# Mutating a minibinder against an Acinetobacter AsnC family regulator

The target was an AsnC family transcriptional regulator from Acinetobacter.

Target sequence: MNDTDDQILGLLRKNARISITDLAAKIKVSRATIQKRIEYMERHGIIHGYTIRVKPNVDKNIIRAWMYIQVEGNKTNTVTQQLCLEPAILKLHTTNGKWDLLVELESDSLENFDRILDRVRTITGISNTETSILLSTYKA

Starting minibinder: SLSRREFRLYLRAYIIVLRSDGRGNYRPRLYEFRRKMRRNGLLDAIPDDEAAAIVEEVLAEVQ

Co-folded model of the target and the binder:
């Protein structure tokens, strides 16, 4: 990674559809250099991929939630293994303090949301949960 | 701000959460949820009387 790579990444984060020509002009290197560094970063996993940001609620039935989970004593490894099997869980974290785990949930319907909450609560080792529905996102 | 459809969706989702947590007393909890949404500007497009009517519609679905 060099200064040119960092500059390319910064511009791609703002607009991944920026042209090679515009990148070259803004960074003041050749188009060939820009293309070589992007290909290098893609090949070596520095750039994992490209995605889009869309207006919230484009899929009008999407329910996003965070669930905090308290686990009985020594059962964290077992509980995390079970939680990793759930497709609706996008991210699973260990935390400090009162709660042991935090999961990020996404569901495409009320029915699926109900089913994932039911499945999670039936996992042996979970002693308590608290779920917060994400209503509005002000910064992503 | 939320549309009336989105408001209903989130009220229904919240009932699912409450039921999963083994909590009853949906009425006071849904009204507290509505108050929080109002405080945060999410219900600016929905007058108070309409919001209350929607809460009661959703409560009627689970009784």
């Amino acid at each position: 990674m060099n200064d040119t790579d960092d500059q390319i990444l910064g511009l791609l984060r703002k607009n991944a559809r920026i042209s090679i020509t515009d990148l070259a002009a803004k960074i003041k290197v050749s188009r060939a250099t820009i293309q070589k560094r992007i290909e290098y970063m893609e090949r070596h996993g520095i750039i994992h991929g490209y995605t889009i940001r869309v207006k919230p609620n484009v899929d009008k039935n999407i329910i996003r939630a965070w669930m905090y989970i308290q686990v009985e004593g020594n059962k964290t490894n077992t509980v995390t293994q079970q939680l990793c099997l759930e497709p609706a869980i996008l991210k699973l974290h260990t935390t400090n303090g009162k709660w042991d785990l935090l999961v990020e949930l996404e569901s495409d319907s009320l029915e699926n949301f109900d089913r994932i909450l039911d499945r999670v609560r039936t996992i042996t080792g979970i002693s308590n949960t608290e779920t917060s529905i994400l209503l509005s996102t002000y910064k992503a | 701000s939320l549309s009336r459809r989105e408001f209903r969706l989130y009220l229904r989702a919240y009932i699912i959460v409450l039921r999963s947590d083994g909590r009853g007393n949906y009425r006071p909890r849904l009204y507290e949820f509505r108050r929080k949404m109002r405080r945060n500007g999410l219900l600016d497009a929905i007058p108070d009387d309409e919001a209350a009517a929607i809460v009661e519609e959703v409560l009627a679905e689970v009784q």

Every structure and every effect on binding described here was computed, not measured.

## Histidine in place of Val17

Histidine in place of Val17, on the binder's first helix, was expected to reduce affinity. Valine had nestled against target Phe113, Thr131 and Ile133, whereas histidine kept only Thr131. A polar ring probably suited this greasy patch poorly.

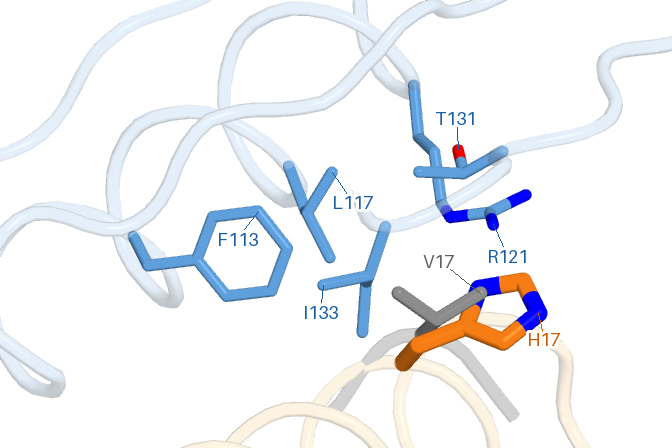
Histidine in place of Val17 near target Phe113, Thr131 and Ile133, with the old side chain gray, the new one orange and target residues blue. In every panel, a dashed line is a polar contact in that particular model; some don't hold up in repeat predictions, and the text doesn't count them.

## Aspartate in place of Ile16

With aspartate in place of Ile16, expected affinity fell. Isoleucine had rested on target Leu110, Phe113 and Asp114. Aspartate lost Leu110 and brought its negative charge close to Asp114, so both poorer packing and repulsion were likely costs.

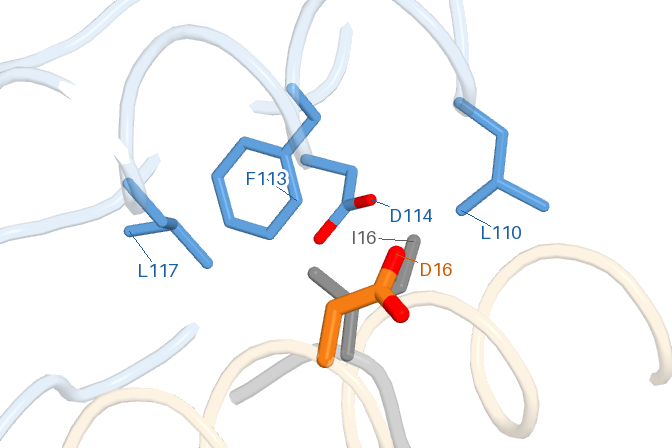
Aspartate in place of Ile16, with target Leu110, Phe113 and Asp114.

## Isoleucine, arginine and valine in place of Leu9, Tyr10 and Ser20

This mutant carried isoleucine in place of Leu9, arginine in place of Tyr10 and valine in place of Ser20, and its expected affinity was about unchanged. Ile9 kept target Ile63 and Leu110 but lost Asn61. Arg10 traded tyrosine's contacts with target Asn57, Ile133 and Leu135 for a hydrogen bond to the Lys60 backbone, while Val20 lay against target Leu117 and Arg121. Gains and losses may have cancelled.

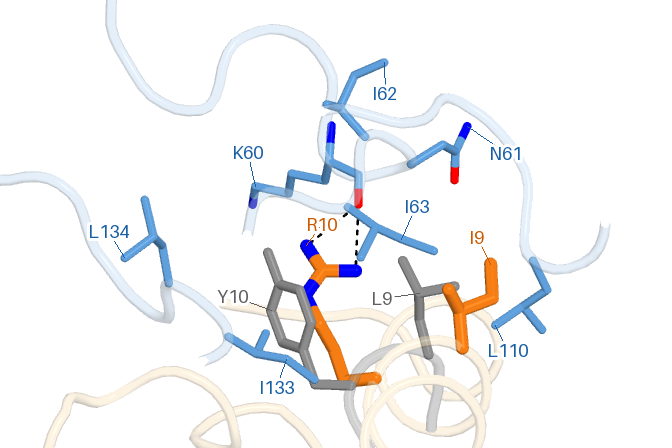
Isoleucine in place of Leu9 and arginine in place of Tyr10, with target Lys60, Ile63, Leu110 and Ile133.

## Phenylalanine in place of Leu9

Phenylalanine in place of Leu9 made little difference to expected affinity. The ring met the same target residues as leucine, Asn61, Ile63 and Leu110, although binder Ala13 slipped away from target Ile63 and Phe113.

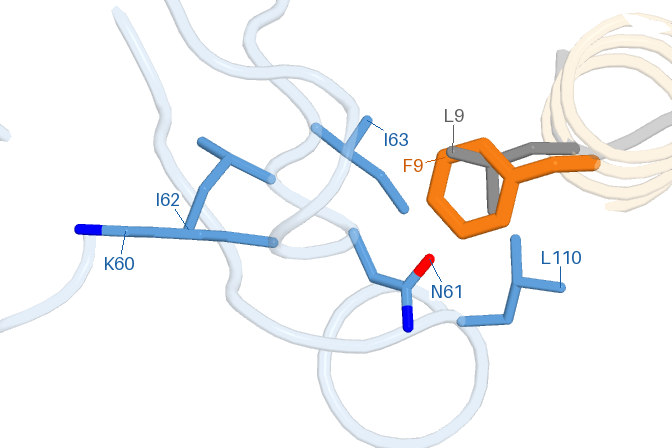
Phenylalanine in place of Leu9, with target Asn61, Ile63 and Leu110.

## Arginine in place of Leu9

Arginine in place of Leu9 was expected to leave affinity much as it was. It gave up target Ile63, kept Asn61 and Leu110, and hydrogen-bonded to the backbones of Asn61 and Asp108. Its long stem apparently stood in for leucine while its tip found polar partners.

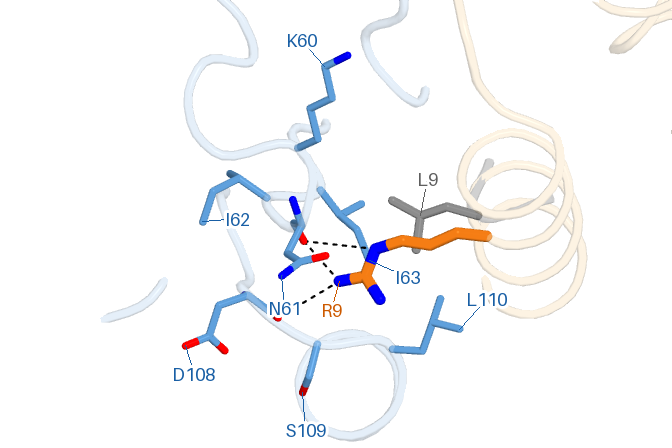
Arginine in place of Leu9, with target Asn61, Asp108 and Leu110.

## Aspartate, alanine and glutamine in place of Glu6, Leu9 and Leu42

Together, aspartate in place of Glu6, alanine in place of Leu9 and glutamine in place of Leu42 were expected to reduce affinity. Asp6 lost a faint contact with target Asn57, and Ala9 only grazed Leu110. Gln42, in a binder loop, stayed on target Leu135 and bonded to its backbone. Lost packing at position 9 was a plausible cause, though not an isolated one. The starting design remained the current lead.

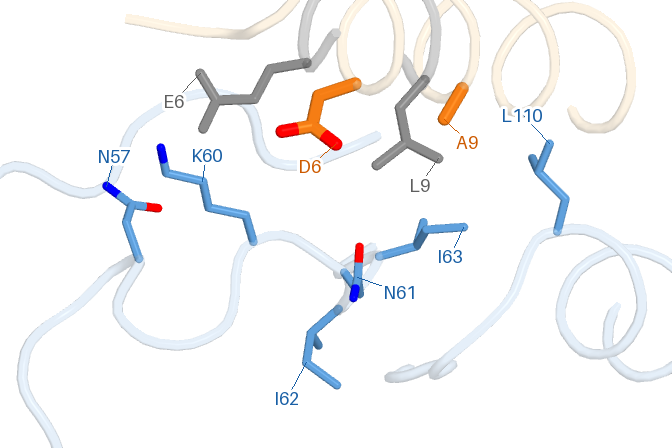
Alanine in place of Leu9 and aspartate in place of Glu6, with target Asn57, Ile63 and Leu110.

## Glutamate in place of Asp21

Glutamate in place of Asp21 was expected to enhance affinity, and this mutant became the current lead. Aspartate had formed a salt bridge with target Arg121. Glutamate instead lay against target Glu130 and hydrogen-bonded to the side chain and backbone of Thr131. Aspartate had reached this strand in some earlier mutants, but the extra methylene probably made the reach easier.

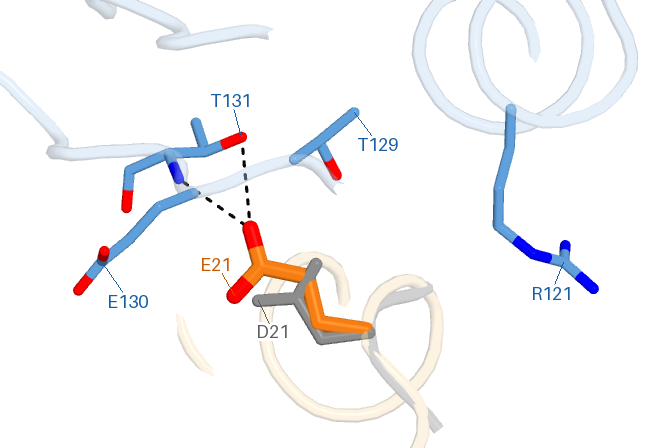
Glutamate in place of Asp21, with target Arg121, Glu130 and Thr131.

## Phenylalanines and tyrosine in place of Leu9, Tyr10 and Ala13

Phenylalanine in place of both Leu9 and Tyr10, with tyrosine in place of Ala13, was expected to reduce affinity sharply. Phe9 lost target Asn61, and Phe10 stayed on Ile133 and Leu135. Tyr13 extended alanine's contacts to target Leu110, Ile133 and the Arg64 backbone, but binder Arg5 and Arg12 lost their partners. The big ring at position 13 may have propped the helix away.

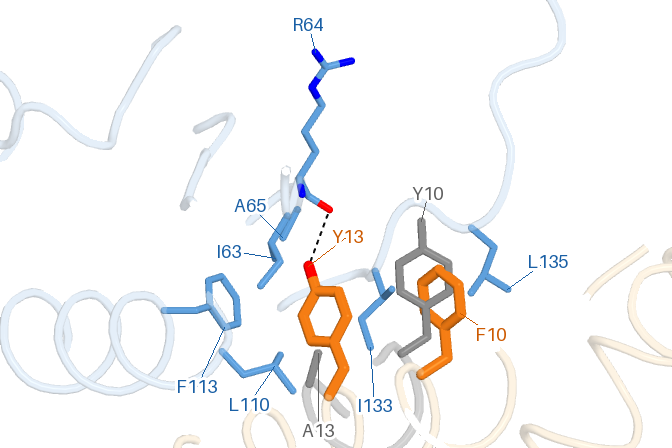
Tyrosine in place of Ala13 and phenylalanine in place of Tyr10, with target Ile63, Arg64, Phe113 and Ile133.

## Phenylalanine and glutamine in place of Leu9 and Ser20

Expected affinity rose with phenylalanine in place of Leu9 and glutamine in place of Ser20, and both entered the current lead. Phe9 kept leucine's partners. Gln20 preserved serine's contacts with target Leu117 and Arg121, adding packing on Asp118 and hydrogen bonds to the side chain and backbone of Asp114. Binder Glu21 also gained target Arg121 and Thr129. Since Phe9 alone had changed little, glutamine was the likelier contributor.

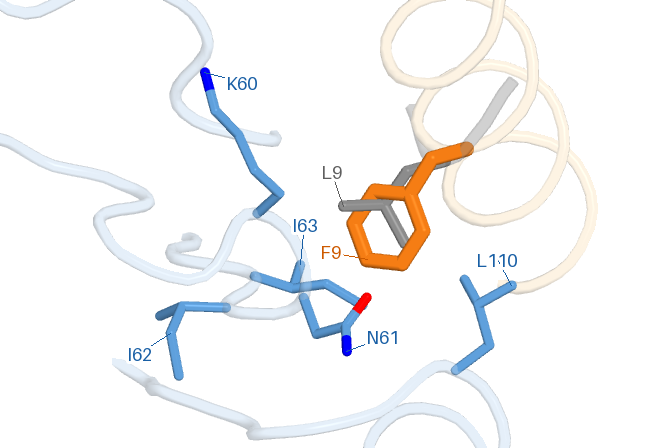
Phenylalanine in place of Leu9, with target Asn61, Ile63 and Leu110.

## Methionine in place of Ala13

Methionine in place of Ala13 was expected to reduce affinity. Alanine had touched target Phe113 in the current lead, and methionine added Ile63, Leu110 and Ile133. The contacts alone did not explain the loss, but, as with tyrosine, crowding was a reasonable inference.

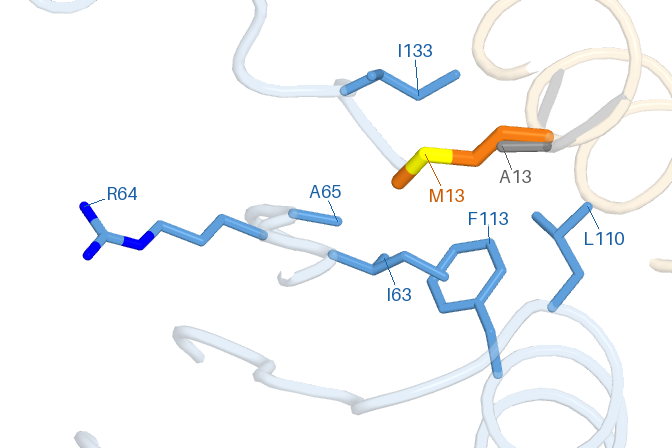
Methionine in place of Ala13, with target Ile63, Leu110, Phe113 and Ile133.

## Leucine in place of Phe9

Putting leucine back in place of Phe9 left expected affinity essentially level. Either residue covered target Asn61, Ile63 and Leu110. This pointed to Gln20 as the source of the earlier gain, and Phe9 stayed in the current lead.

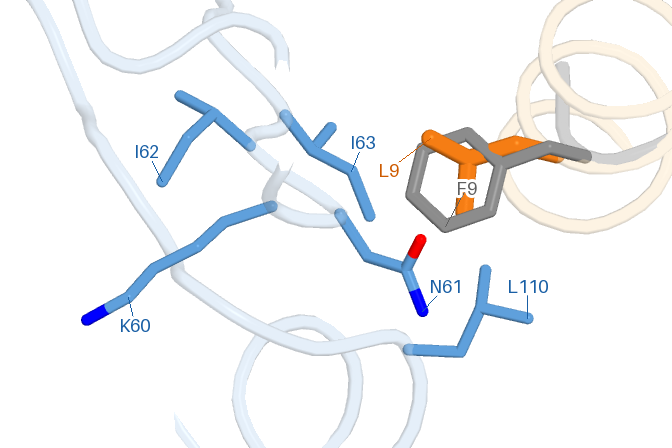
Leucine in place of Phe9, with target Asn61, Ile63 and Leu110.

## Lysine, histidine and methionine in place of Arg5, Tyr10 and Ile16

Lysine in place of Arg5, histidine in place of Tyr10 and methionine in place of Ile16 were expected to reduce affinity greatly. Arg5 had only brushed target Asn61, but Tyr10 and Ile16 had covered hydrophobic surface around target Ile133 and Phe113, respectively. The mutant could not be placed reliably on the target, so its contacts offered no explanation.

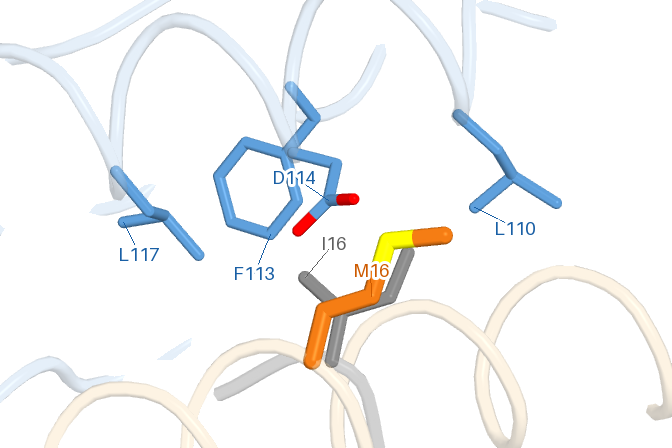
Methionine in place of Ile16, with target Leu110, Phe113 and Asp114.

## Leucine and phenylalanine in place of Ile16 and Leu42

A large drop in affinity was expected from leucine in place of Ile16 with phenylalanine in place of Leu42. Leu16 kept isoleucine's partners, and Phe42 touched target Ser136 as well as Leu135. However, binder Gln20 abandoned target Asp114 and Asp118 for Thr129. Either change in shape might have disturbed that polar network.

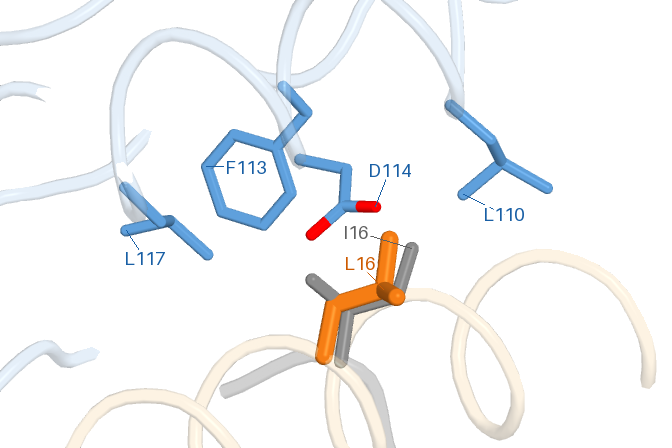
Leucine in place of Ile16, with target Leu110, Phe113 and Asp114.

## Glutamines and asparagine in place of Glu6, Tyr10 and Glu21

Glutamine in place of both Glu6 and Tyr10, plus asparagine in place of Glu21, was expected to reduce affinity steeply. Gln6 merely skimmed the target loop from Val58 to Asn61. Gln10 exchanged packing on target Ile133 and Leu135 for a bond to the Ile62 backbone. The shorter, neutral Asn21 lost glutamate's hydrogen bonds to target Thr129 and Thr131. The blame could not be apportioned.

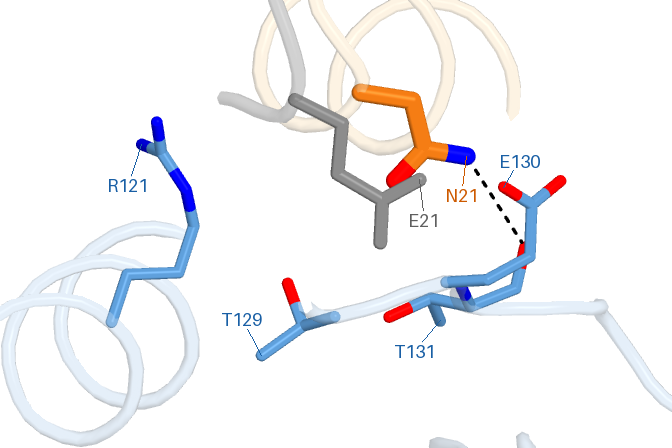
Asparagine in place of Glu21, with target Thr129, Glu130 and Thr131.

## Lysine and methionine in place of Arg19 and Gln20

The mutant with lysine in place of Arg19 and methionine in place of Gln20 was expected to bind more weakly. Lys19 lost arginine's salt bridge to target Asp114. Met20 settled among target Met67, Leu117, Val120, Arg121 and Thr129, but gave up glutamine's hydrogen bonds. New packing apparently could not repay the lost hold on Asp114.

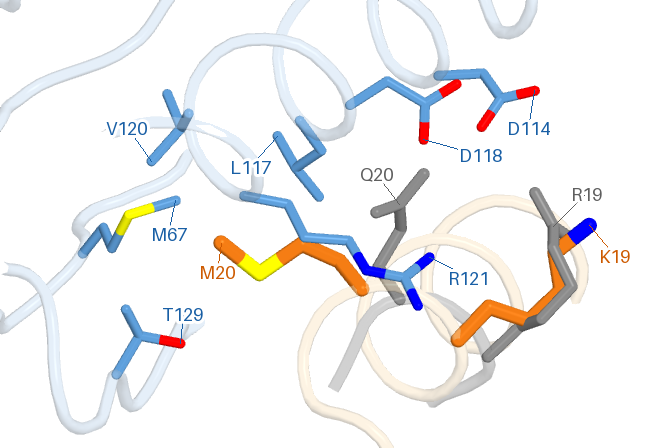
Methionine in place of Gln20 and lysine in place of Arg19, with target Met67, Asp114, Leu117 and Arg121.

## Isoleucine in place of Val17

Isoleucine in place of Val17 had no clear effect on expected affinity and was not kept. Like valine, it sat on target Phe113, Thr131 and Ile133, so the extra carbon seemed to fit without finding a new partner.

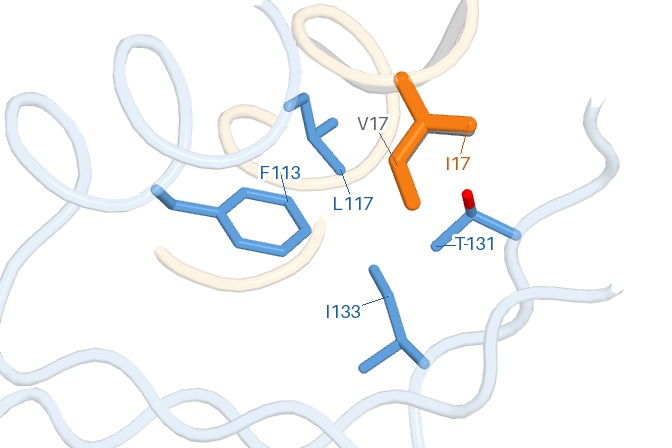
Isoleucine in place of Val17, with target Phe113, Thr131 and Ile133.

## Serine, valine and histidine in place of Arg5, Ile16 and Phe33

Serine in place of Arg5, valine in place of Ile16 and histidine in place of Phe33 were expected to reduce affinity. Ser5 made no lasting contact, and the shorter Val16 lost target Leu110. His33, on the binder's second helix, scarcely reached target Leu135, which phenylalanine had covered. Thinner hydrophobic packing was the likely shared cost.

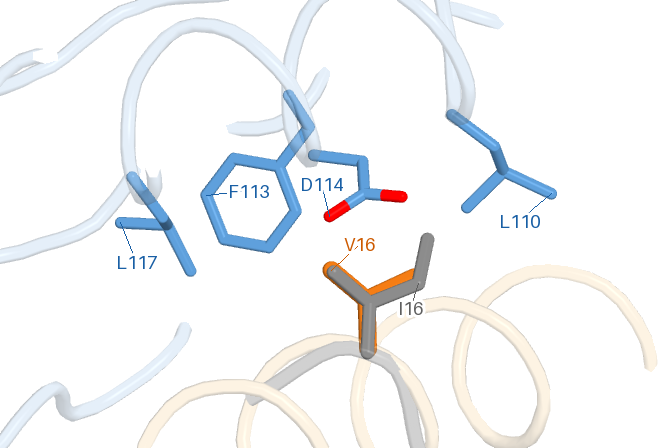
Valine in place of Ile16, with target Leu110, Phe113 and Asp114.

## Phenylalanine, arginine and isoleucine in place of Leu2, Glu6 and Val17

Phenylalanine in place of Leu2, arginine in place of Glu6 and isoleucine in place of Val17 were expected to enhance affinity, and all joined the current lead. Phe2, like leucine, had no stable target partner. Arg6 hydrogen-bonded to the backbone of target Val58, where glutamate had held nothing. Ile17 now also reached target Leu117, and binder Phe33 gained Ile133. Isoleucine alone had changed little, so the benefit probably involved the other mutations or the combination.

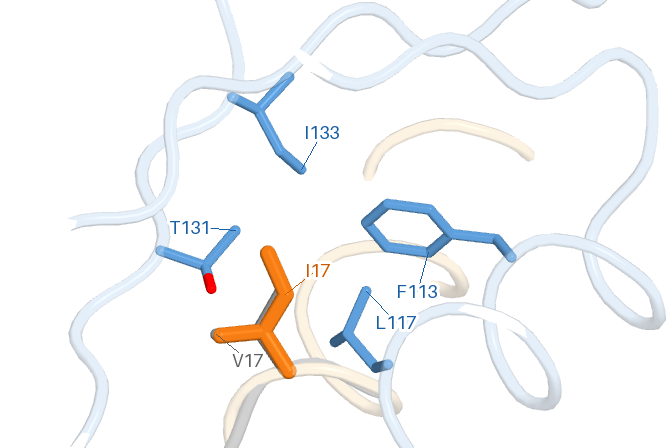
Isoleucine in place of Val17, with target Phe113, Leu117, Thr131 and Ile133.

## Glycine in place of Asn40

Glycine in place of Asn40, on the second helix, scarcely moved expected affinity. Asparagine's hydrogen bond to target Ser136 gave way to a glancing contact with Tyr138, suggesting that the bond contributed little. The current lead kept Asn40.

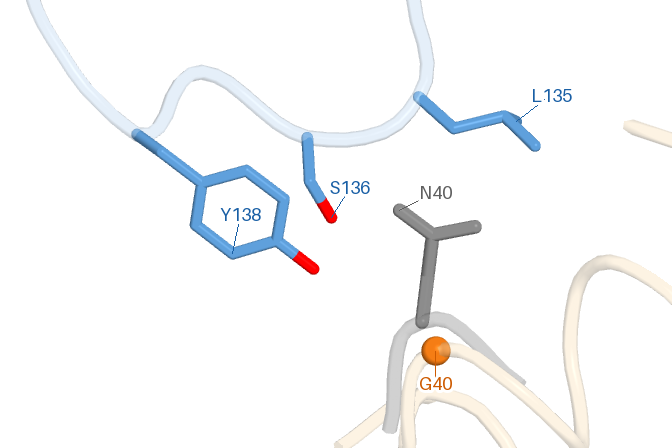
Glycine in place of Asn40, with target Ser136 and Tyr138.

## What the predictions favored

The best design carried Phe2, Arg6, Phe9, Ile17, Gln20 and Glu21. Its interface was confidently modelled, and it was expected to bind far more tightly than the starting design.

Final sequence: SFSRRRFRFYLRAYIIILRQEGRGNYRPRLYEFRRKMRRNGLLDAIPDDEAAAIVEEVLAEVQ

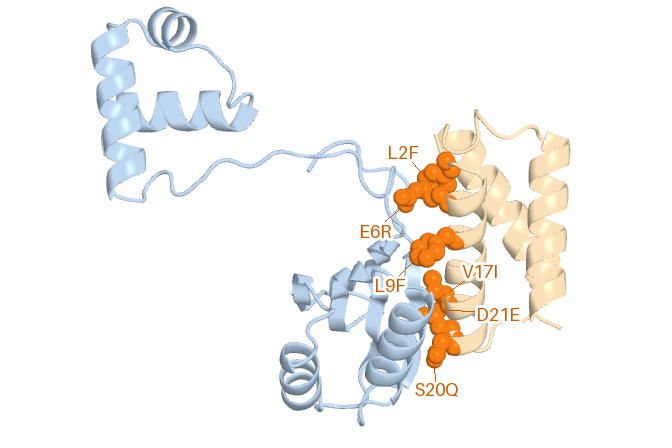
The final complex, with the target pale blue, the binder pale orange and side chains that differ from the start as orange spheres.

The predictions favored a closely fitted hydrophobic face on the first helix, laid across target Ile63, Leu110, Phe113 and Ile133. On the binder, that meant a small alanine at 13, isoleucine at 16, and valine or isoleucine at 17. Position 9 accepted leucine, phenylalanine or even arginine. Binder Tyr10, Phe33, Met37 and Leu42 covered target Leu135, though their separate contributions were not established.

Beside this face, the predictions favored long polar side chains: binder Gln20 bonding to target Asp114, supported by Arg19, and binder Glu21 reaching target Thr129 and Thr131. Arginine at 6 may have helped by catching the target's loop backbone.

They disfavored bulk at binder position 13, a negative charge at 16 beside target Asp114, and a polar ring at 17. On this target, touching more residues did not by itself raise predicted affinity.